# Recognition of a VapC family toxin by a minibinder

A glutamate near the end of the target, a VapC family toxin from a Bacteroidota type II toxin-antitoxin system, stood out in a site rich in leucine and isoleucine. A 63-residue minibinder was modelled against this site. All structures and binding outcomes described here were computed, and none was measured.

Target sequence: MNGIDLQAFCDTNIAIYLLSGDEHLAELLQGMDTKLSFITELELLSKPNITPGETVKTKAFINQCTVVDISPAIKKKVIEIRLKMKIKLPDAIIAASAITLGLPIITADKQFEKIPGLSAIIVNR

Starting binder: MTEEERKEAEKEGEKLFDENLKKKKVSVPDLPIPIYFSNLPNEKVIEQARAFFVQAYVIRAQQ

Backbone model:
Amino acid sequence: MNGIDLQAFCDTNIAIYLLSGDEHLAELLQGMDTKLSFITELELLSKPNITPGETVKTKAFINQCTVVDISPAIKKKVIEIRLKMKIKLPDAIIAASAITLGLPIITADKQFEKIPGLSAIIVNR
Amino acid sequence: MTEEERKEAEKEGEKLFDENLKKKKVSVPDLPIPIYFSNLPNEKVIEQARAFFVQAYVIRAQQ
């Protein structure tokens, strides 16, 4: 694209699909600066029964992304979102991070459409 | 796909996105993984969505 750096957050399930070798999704996201929340990094690396080989592969994937840590602004937004709707804490952290950075989220989960201020790219798997 | 075909697909994608921006959901037709865009609140996000839409549209044209 003509000088526009394409950036978006991926939620944890999208990251899992990419790690699992989803070729269509990988092509769709080619060349993008992929943002992951620190919470996604934790979820990926702490999955039950993860093997050493899976850990190495997962770390390599994460190193190709930009990991966004928690911040005071993100914490404030998490609280605002969760006071207004029922949403699990990890999902709220991802949504809050995307809103705070002014970036869309890529997700298969339609709940993100309901979050005020969040732009969602919904992927129908 | 030739460079000329790719540039034409990009122009088609840009036009399609701009024509449909006012809709509640802006979608890319006939992708192997269907996608759509929801809630485009400001110009920065619109530019990101437009660029992503065009990239997805070009992928569709290669099918």
């Amino acid at each position: 694209m003509n000088g526009i750096d394409l950036q978006a957050f991926c939620d944890t399930n999208i990251a899992i699909y990419l790690l699992s070798g989803d070729e269509h999704l990988a092509e769709l996201l080619q060349g993008m600066d992929t943002k992951l929340s620190f919470i996604t990094e934790l979820e990926l690396l702490s999955k039950p029964n993860i093997t050493p080989g899976e850990t190495v592969k997962t770390k390599a994937f994460i190193n190709q992304c930009t990991v966004v840590d928690i911040s005071p602004a993100i914490k404030k937004k998490v609280i605002e979102i969760r006071l207004k709707m029922k949403i699990k804490l990890p999902d709220a952290i991802i949504a809050a991070s995307a809103i705070t950075l002014g970036l869309p989220i890529i997700t298969a989960d339609k709940q993100f459409e309901k979050i005020p201020g969040l732009s969602a790219i919904i992927v129908n798997r | 796909m030739t460079e000329e075909e790719r540039k034409e697909a990009e122009k088609e994608g840009e036009k399609l996105f701009d024509e449909n921006l006012k809709k509640k959901k802006v979608s890319v037709p006939d992708l192997p993984i269907p996608i759509y865009f929801s809630n485009l609140p400001n110009e920065k996000v619109i530019e990101q969505a437009r660029a992503f839409f065009v990239q997805a549209y070009v992928i569709r044209a290669q099918q």

That glutamate, Glu113, met the binder's Lys25, Tyr36 and Ser38. A binder strand paired with the target backbone at Ala120 and Ile122, while a binder helix lay across target Leu6, Leu28 and their neighbours. Each step made one mutation in the current lead, the best design up to that point.

## 1. Leu31 to Glu

Changing binder Leu31 to Glu was predicted to weaken binding. This loop leucine had no consistent target contact, yet the variant could not be placed with confidence. The contacts did not explain the loss.

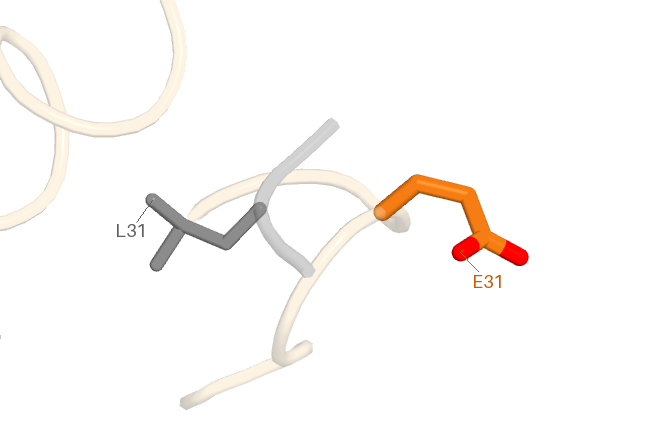
Leu31 to Glu, old side chain gray and new orange; target residues, blue in close-ups, were too distant to draw. In every panel, a dashed line is a polar contact in that particular model; the text counts only contacts that most of the models share.

## 2. Gln55 to Lys

Gln55 to Lys, on the binder helix, ranked about the same and was not kept. Lysine preserved the hydrogen bonds to the backbone of target Leu28 and Gln30, suggesting that another long donor could do the same job.

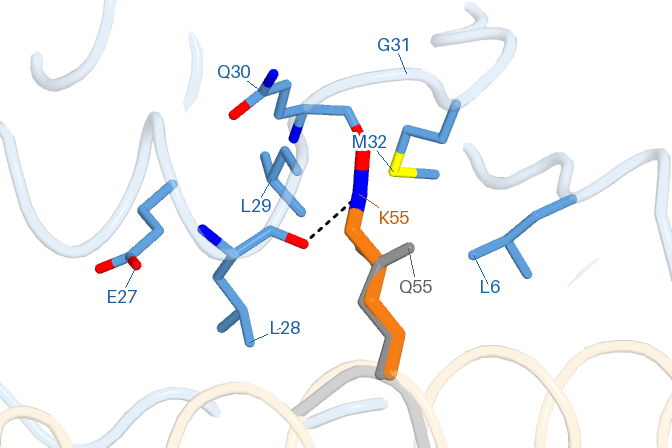
Gln55 to Lys, with target Leu6, Leu28 and Gln30.

## 3. Val45 to Ser

With Val45 changed to Ser, the design was predicted to bind far better and became the current lead. Both side chains only grazed target Ser119 from the helix. Binder Pro41 gained packing against target Gly117, and binder Gln48 moved its hydrogen bonding from the backbone of target Asp5 and Gln7 to Gly102. A small polar group may suit this spot, though the contacts hardly explained so large a gain.

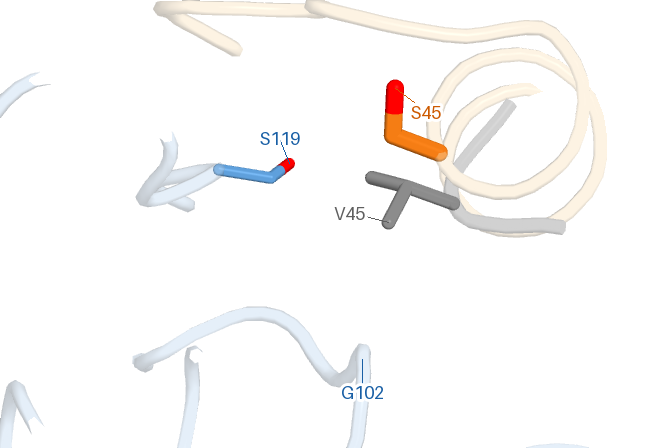
Val45 to Ser, with target Gly102 and Ser119.

## 4. Phe52 to Leu

Phe52 to Leu came out far behind in the prediction. From the binder helix, the ring had covered target Leu6, Leu28, Leu29, Met32 and Ile121. Leucine no longer reached Leu29 or Met32, and was probably too small for this hydrophobic patch.

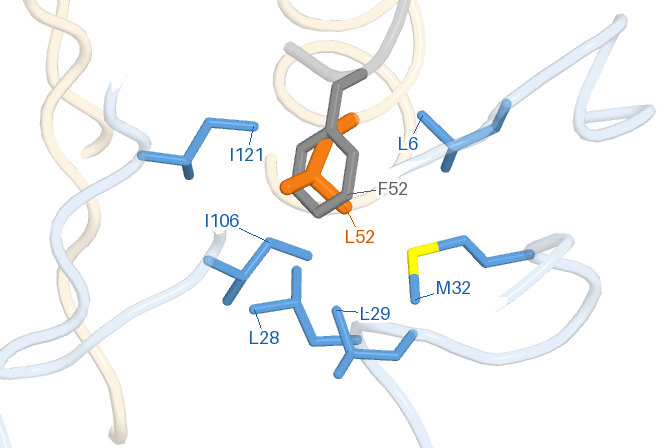
Phe52 to Leu, with target Leu6, Leu28, Leu29, Met32 and Ile121.

## 5. Pro34 to Glu

Pro34 to Glu, just before the binder's pairing strand, ranked worse. The binder shifted, and this residue's backbone hydrogen bond moved from target Asn124 to Ile122. Binder Pro32 and Ile33 also left target His24. Proline's rigidity may have held the loop in register.

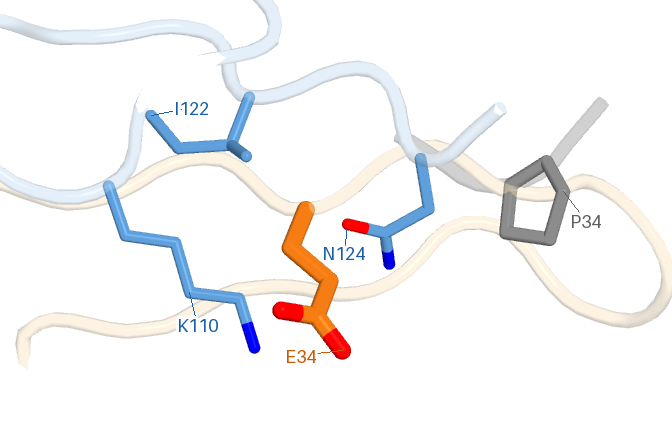
Pro34 to Glu, the old binder overlaid on the new pose, with target Lys110, Ile122 and Asn124.

## 6. Pro41 to Thr

The loop mutation Pro41 to Thr was predicted to strengthen binding and joined Ser45 in the current lead. Threonine merely brushed target Gly117, where proline had packed. However, binder Ser45 now met target Leu103 and hydrogen-bonded to Ser119, and binder Gln48 traded its bond to target Gly102 for Asp5. A more flexible loop perhaps let the helix settle.

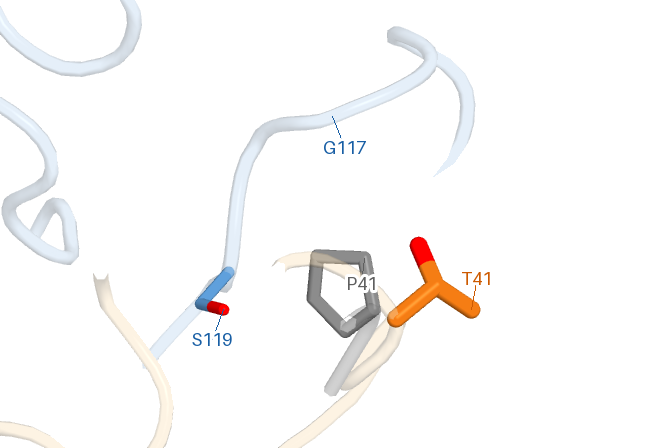
Pro41 to Thr, with target Gly117 and Ser119.

## 7. Ser45 to Phe

Ser45 to Phe ranked far worse. The ring lay against target Pro104, Ser119 and Ile121 but could not replace the hydroxyl's bond to Ser119. Binder Ser38 and Asn39 also lost hydrogen bonds, so the bulk probably disturbed the neighbouring interface.

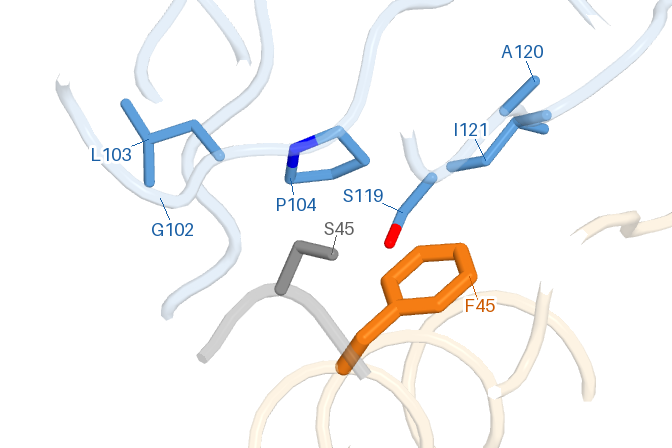
Ser45 to Phe, with target Pro104, Ser119 and Ile121.

## 8. Asn39 to Glu

Mutating Asn39 to Glu was predicted to weaken binding greatly. This binder loop residue had hydrogen-bonded to the backbone of target Glu113, Ile115 and Leu118, whereas glutamate only skimmed Leu118 and Ser119. A carboxylate cannot donate to backbone carbonyls as an amide can, which likely explained the loss.

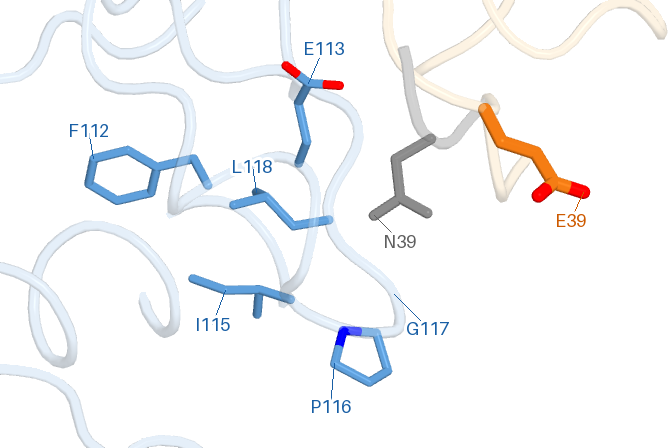
Asn39 to Glu, with target Glu113, Ile115 and Leu118.

## 9. Ser45 to Val

Reverting Ser45 to Val, with Thr41 retained, put the design far behind in the prediction. Valine still touched target Leu103 and Pro104 but made no hydrogen bond to Ser119, and binder Asn39 lost its bond to target Ile115. As with phenylalanine, a larger nonpolar group seemed a poor substitute for the hydroxyl.

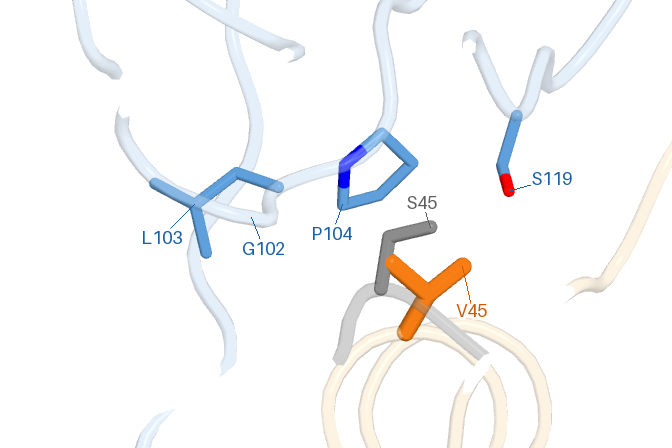
Ser45 to Val, with target Leu103, Pro104 and Ser119.

## 10. Ala51 to Phe

The variant carrying Ala51 to Phe was predicted to bind worse. On the binder helix, alanine had made glancing contact with target Asn2 and Leu6, and the ring only grazed Leu6. Added bulk brought no real packing, but the contacts left the penalty unexplained.

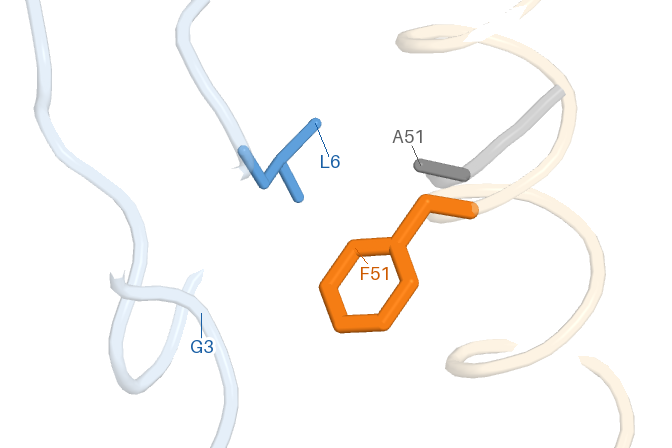
Ala51 to Phe, with target Gly3 and Leu6.

## 11. Gln55 to Leu

Gln55 to Leu ranked worse. Glutamine had rested on target Leu6 and bonded to the backbone of Leu28 and Gln30, while leucine scarcely reached Leu6 and Leu28. Unlike lysine, it offered no side-chain donor, the probable reason for the difference.

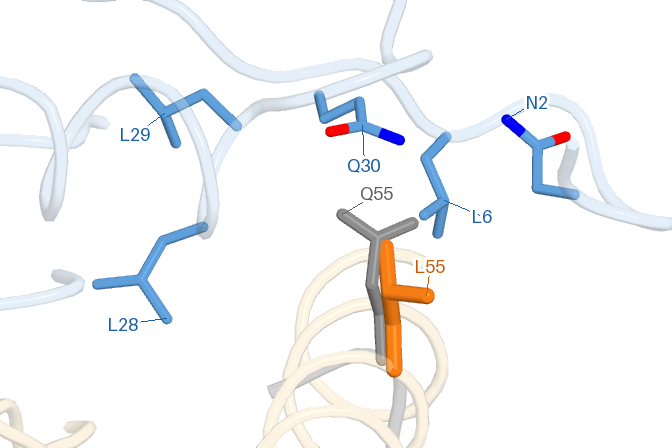
Gln55 to Leu, with target Leu6, Leu28 and Gln30.

## 12. Phe52 to Asp

Phe52 to Asp was predicted to weaken binding sharply. The ring had sat among target Leu6, Leu28, Leu29, Met32, Ile106 and Ile121, and with aspartate no reliable binding arrangement emerged. Burying a short, charged group among those side chains would presumably be costly.

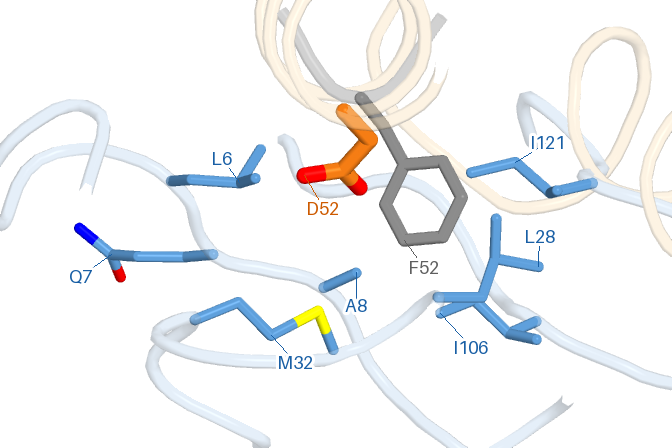
Phe52 to Asp, the variant overlaid on the earlier pose, with target Leu6, Leu28, Met32, Ile106 and Ile121.

## 13. Gln48 to Trp

On the binder helix, Gln48 to Trp came out far behind in the prediction. Glutamine had bonded to the backbone of target Asp5 and Gln7. Tryptophan kept the Gln7 bond and reached Ala8, Met32 and Ile121, but lost Asp5 and Leu103. Binder Ser45 also lost its bond to target Ser119, suggesting that the large ring fitted at its neighbour's expense.

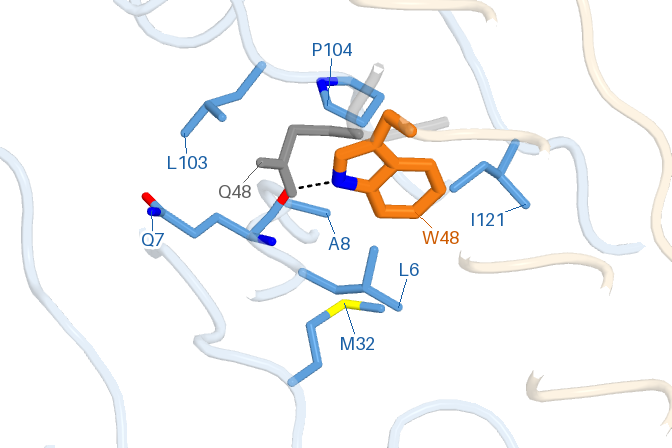
Gln48 to Trp, with target Gln7, Ala8, Met32 and Ile121.

## 14. Ile59 to Arg

Ile59 to Arg left predicted binding about unchanged, and the current lead stood. Packing against target Glu27 and Leu28 gave way to hydrogen bonds with the backbone of Glu27 and Gln30. Binder Gln55, a helical turn away, lost its own hydrogen bonds, so gains and losses may have cancelled.

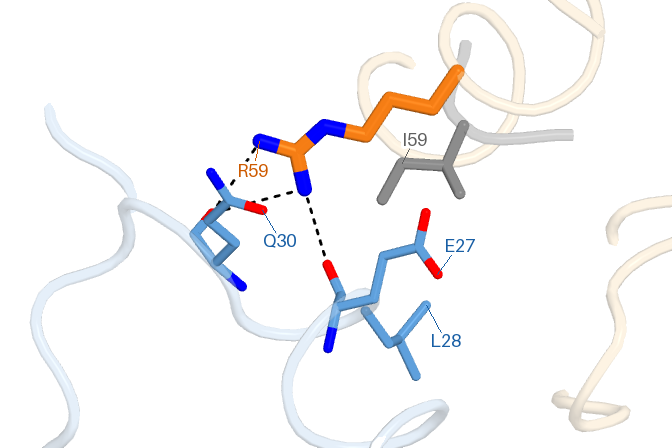
Ile59 to Arg, with target Glu27, Leu28 and Gln30.

## 15. Gln55 to Ser

Shortening Gln55 to Ser gave a design predicted to bind worse. Serine kept no lasting contact with the target. Although polar, it was probably too short to reach the backbone of target Leu28 and Gln30, as glutamine and lysine had.

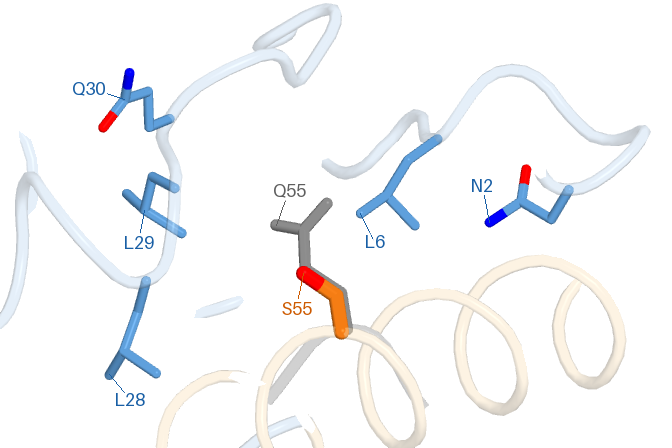
Gln55 to Ser, with target Leu6, Leu28 and Gln30.

## 16. Gln48 to Met

Gln48 to Met came out roughly level in the prediction and was not carried forward. Methionine gave up the hydrogen bonds but still lay against target Leu6, Gln7, Leu103 and Pro104. Length and shape therefore seemed to matter more here than the amide.

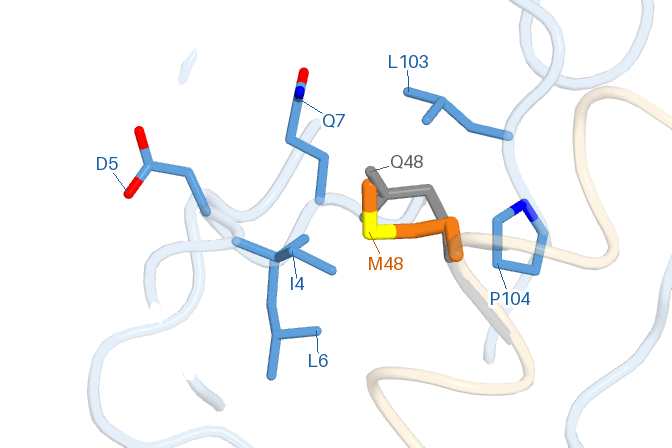
Gln48 to Met, with target Leu6, Gln7, Leu103 and Pro104.

## 17. Gln48 to Asn

Gln48 to Asn ranked far worse. The shorter amide held on to target Gln7 and Pro104 but lost Asp5, Leu6 and Leu103. Taken with methionine and tryptophan, this pointed to a need for reach without great bulk.

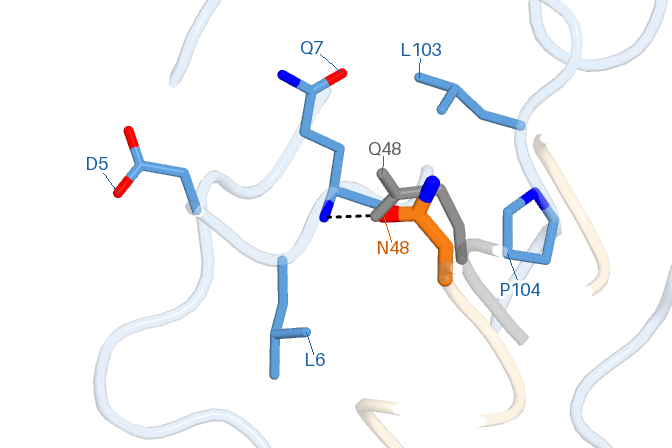
Gln48 to Asn, with target Asp5, Leu6, Gln7, Leu103 and Pro104.

## 18. Pro34 to Leu

With Pro34 changed to Leu, the design was predicted to bind far worse. The binder moved, the backbone bond to target Asn124 disappeared, and binder Ile35 left target Val123. Charged and hydrophobic replacements had both displaced the binder, implicating proline's constraint on the backbone.

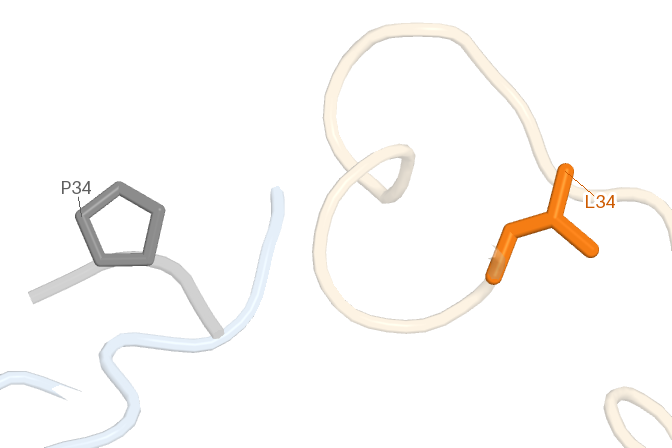
Pro34 to Leu, the old binder overlaid on the new pose, with no target residue near enough to draw.

## What the target asked of a binder

The best design carried Val45 to Ser and Pro41 to Thr. It ranked far better than the start, with a confidently predicted interface.

Final binder: MTEEERKEAEKEGEKLFDENLKKKKVSVPDLPIPIYFSNLTNEKSIEQARAFFVQAYVIRAQQ

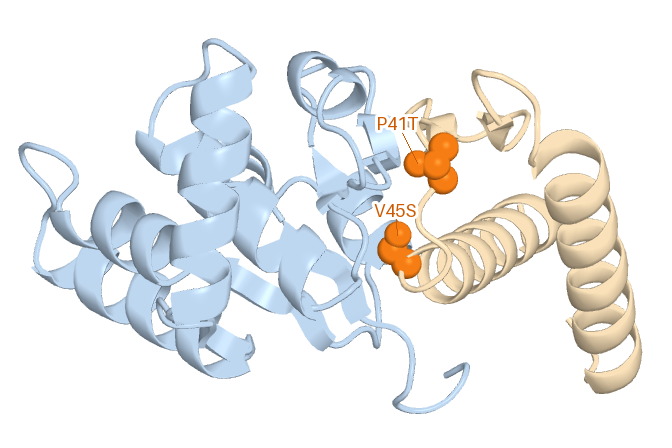
The final complex, target pale blue and binder pale orange, with the mutated Thr41 and Ser45 side chains as orange spheres.

The predictions favored a binder strand paired with target Ala120 and Ile122, with binder Tyr36 and Ser38 engaging target Glu113, although neither binder residue was varied. In the flanking loops they preferred rigid Pro34, the amide of Asn39 against the target backbone, and threonine over proline at 41.

On the binder helix, they favored a small hydroxyl at 45, a long unbranched side chain such as glutamine or methionine at 48, a phenyl ring at 52 for the hydrophobic patch, and a long hydrogen-bond donor at 55. Position 59 accepted isoleucine or arginine.

They disfavored acidic groups at binder positions 31, 34, 39 and 52, aromatic bulk at 45, 48 and 51, valine at 45, leucine at 34, and shorter side chains at 48, 52 and 55.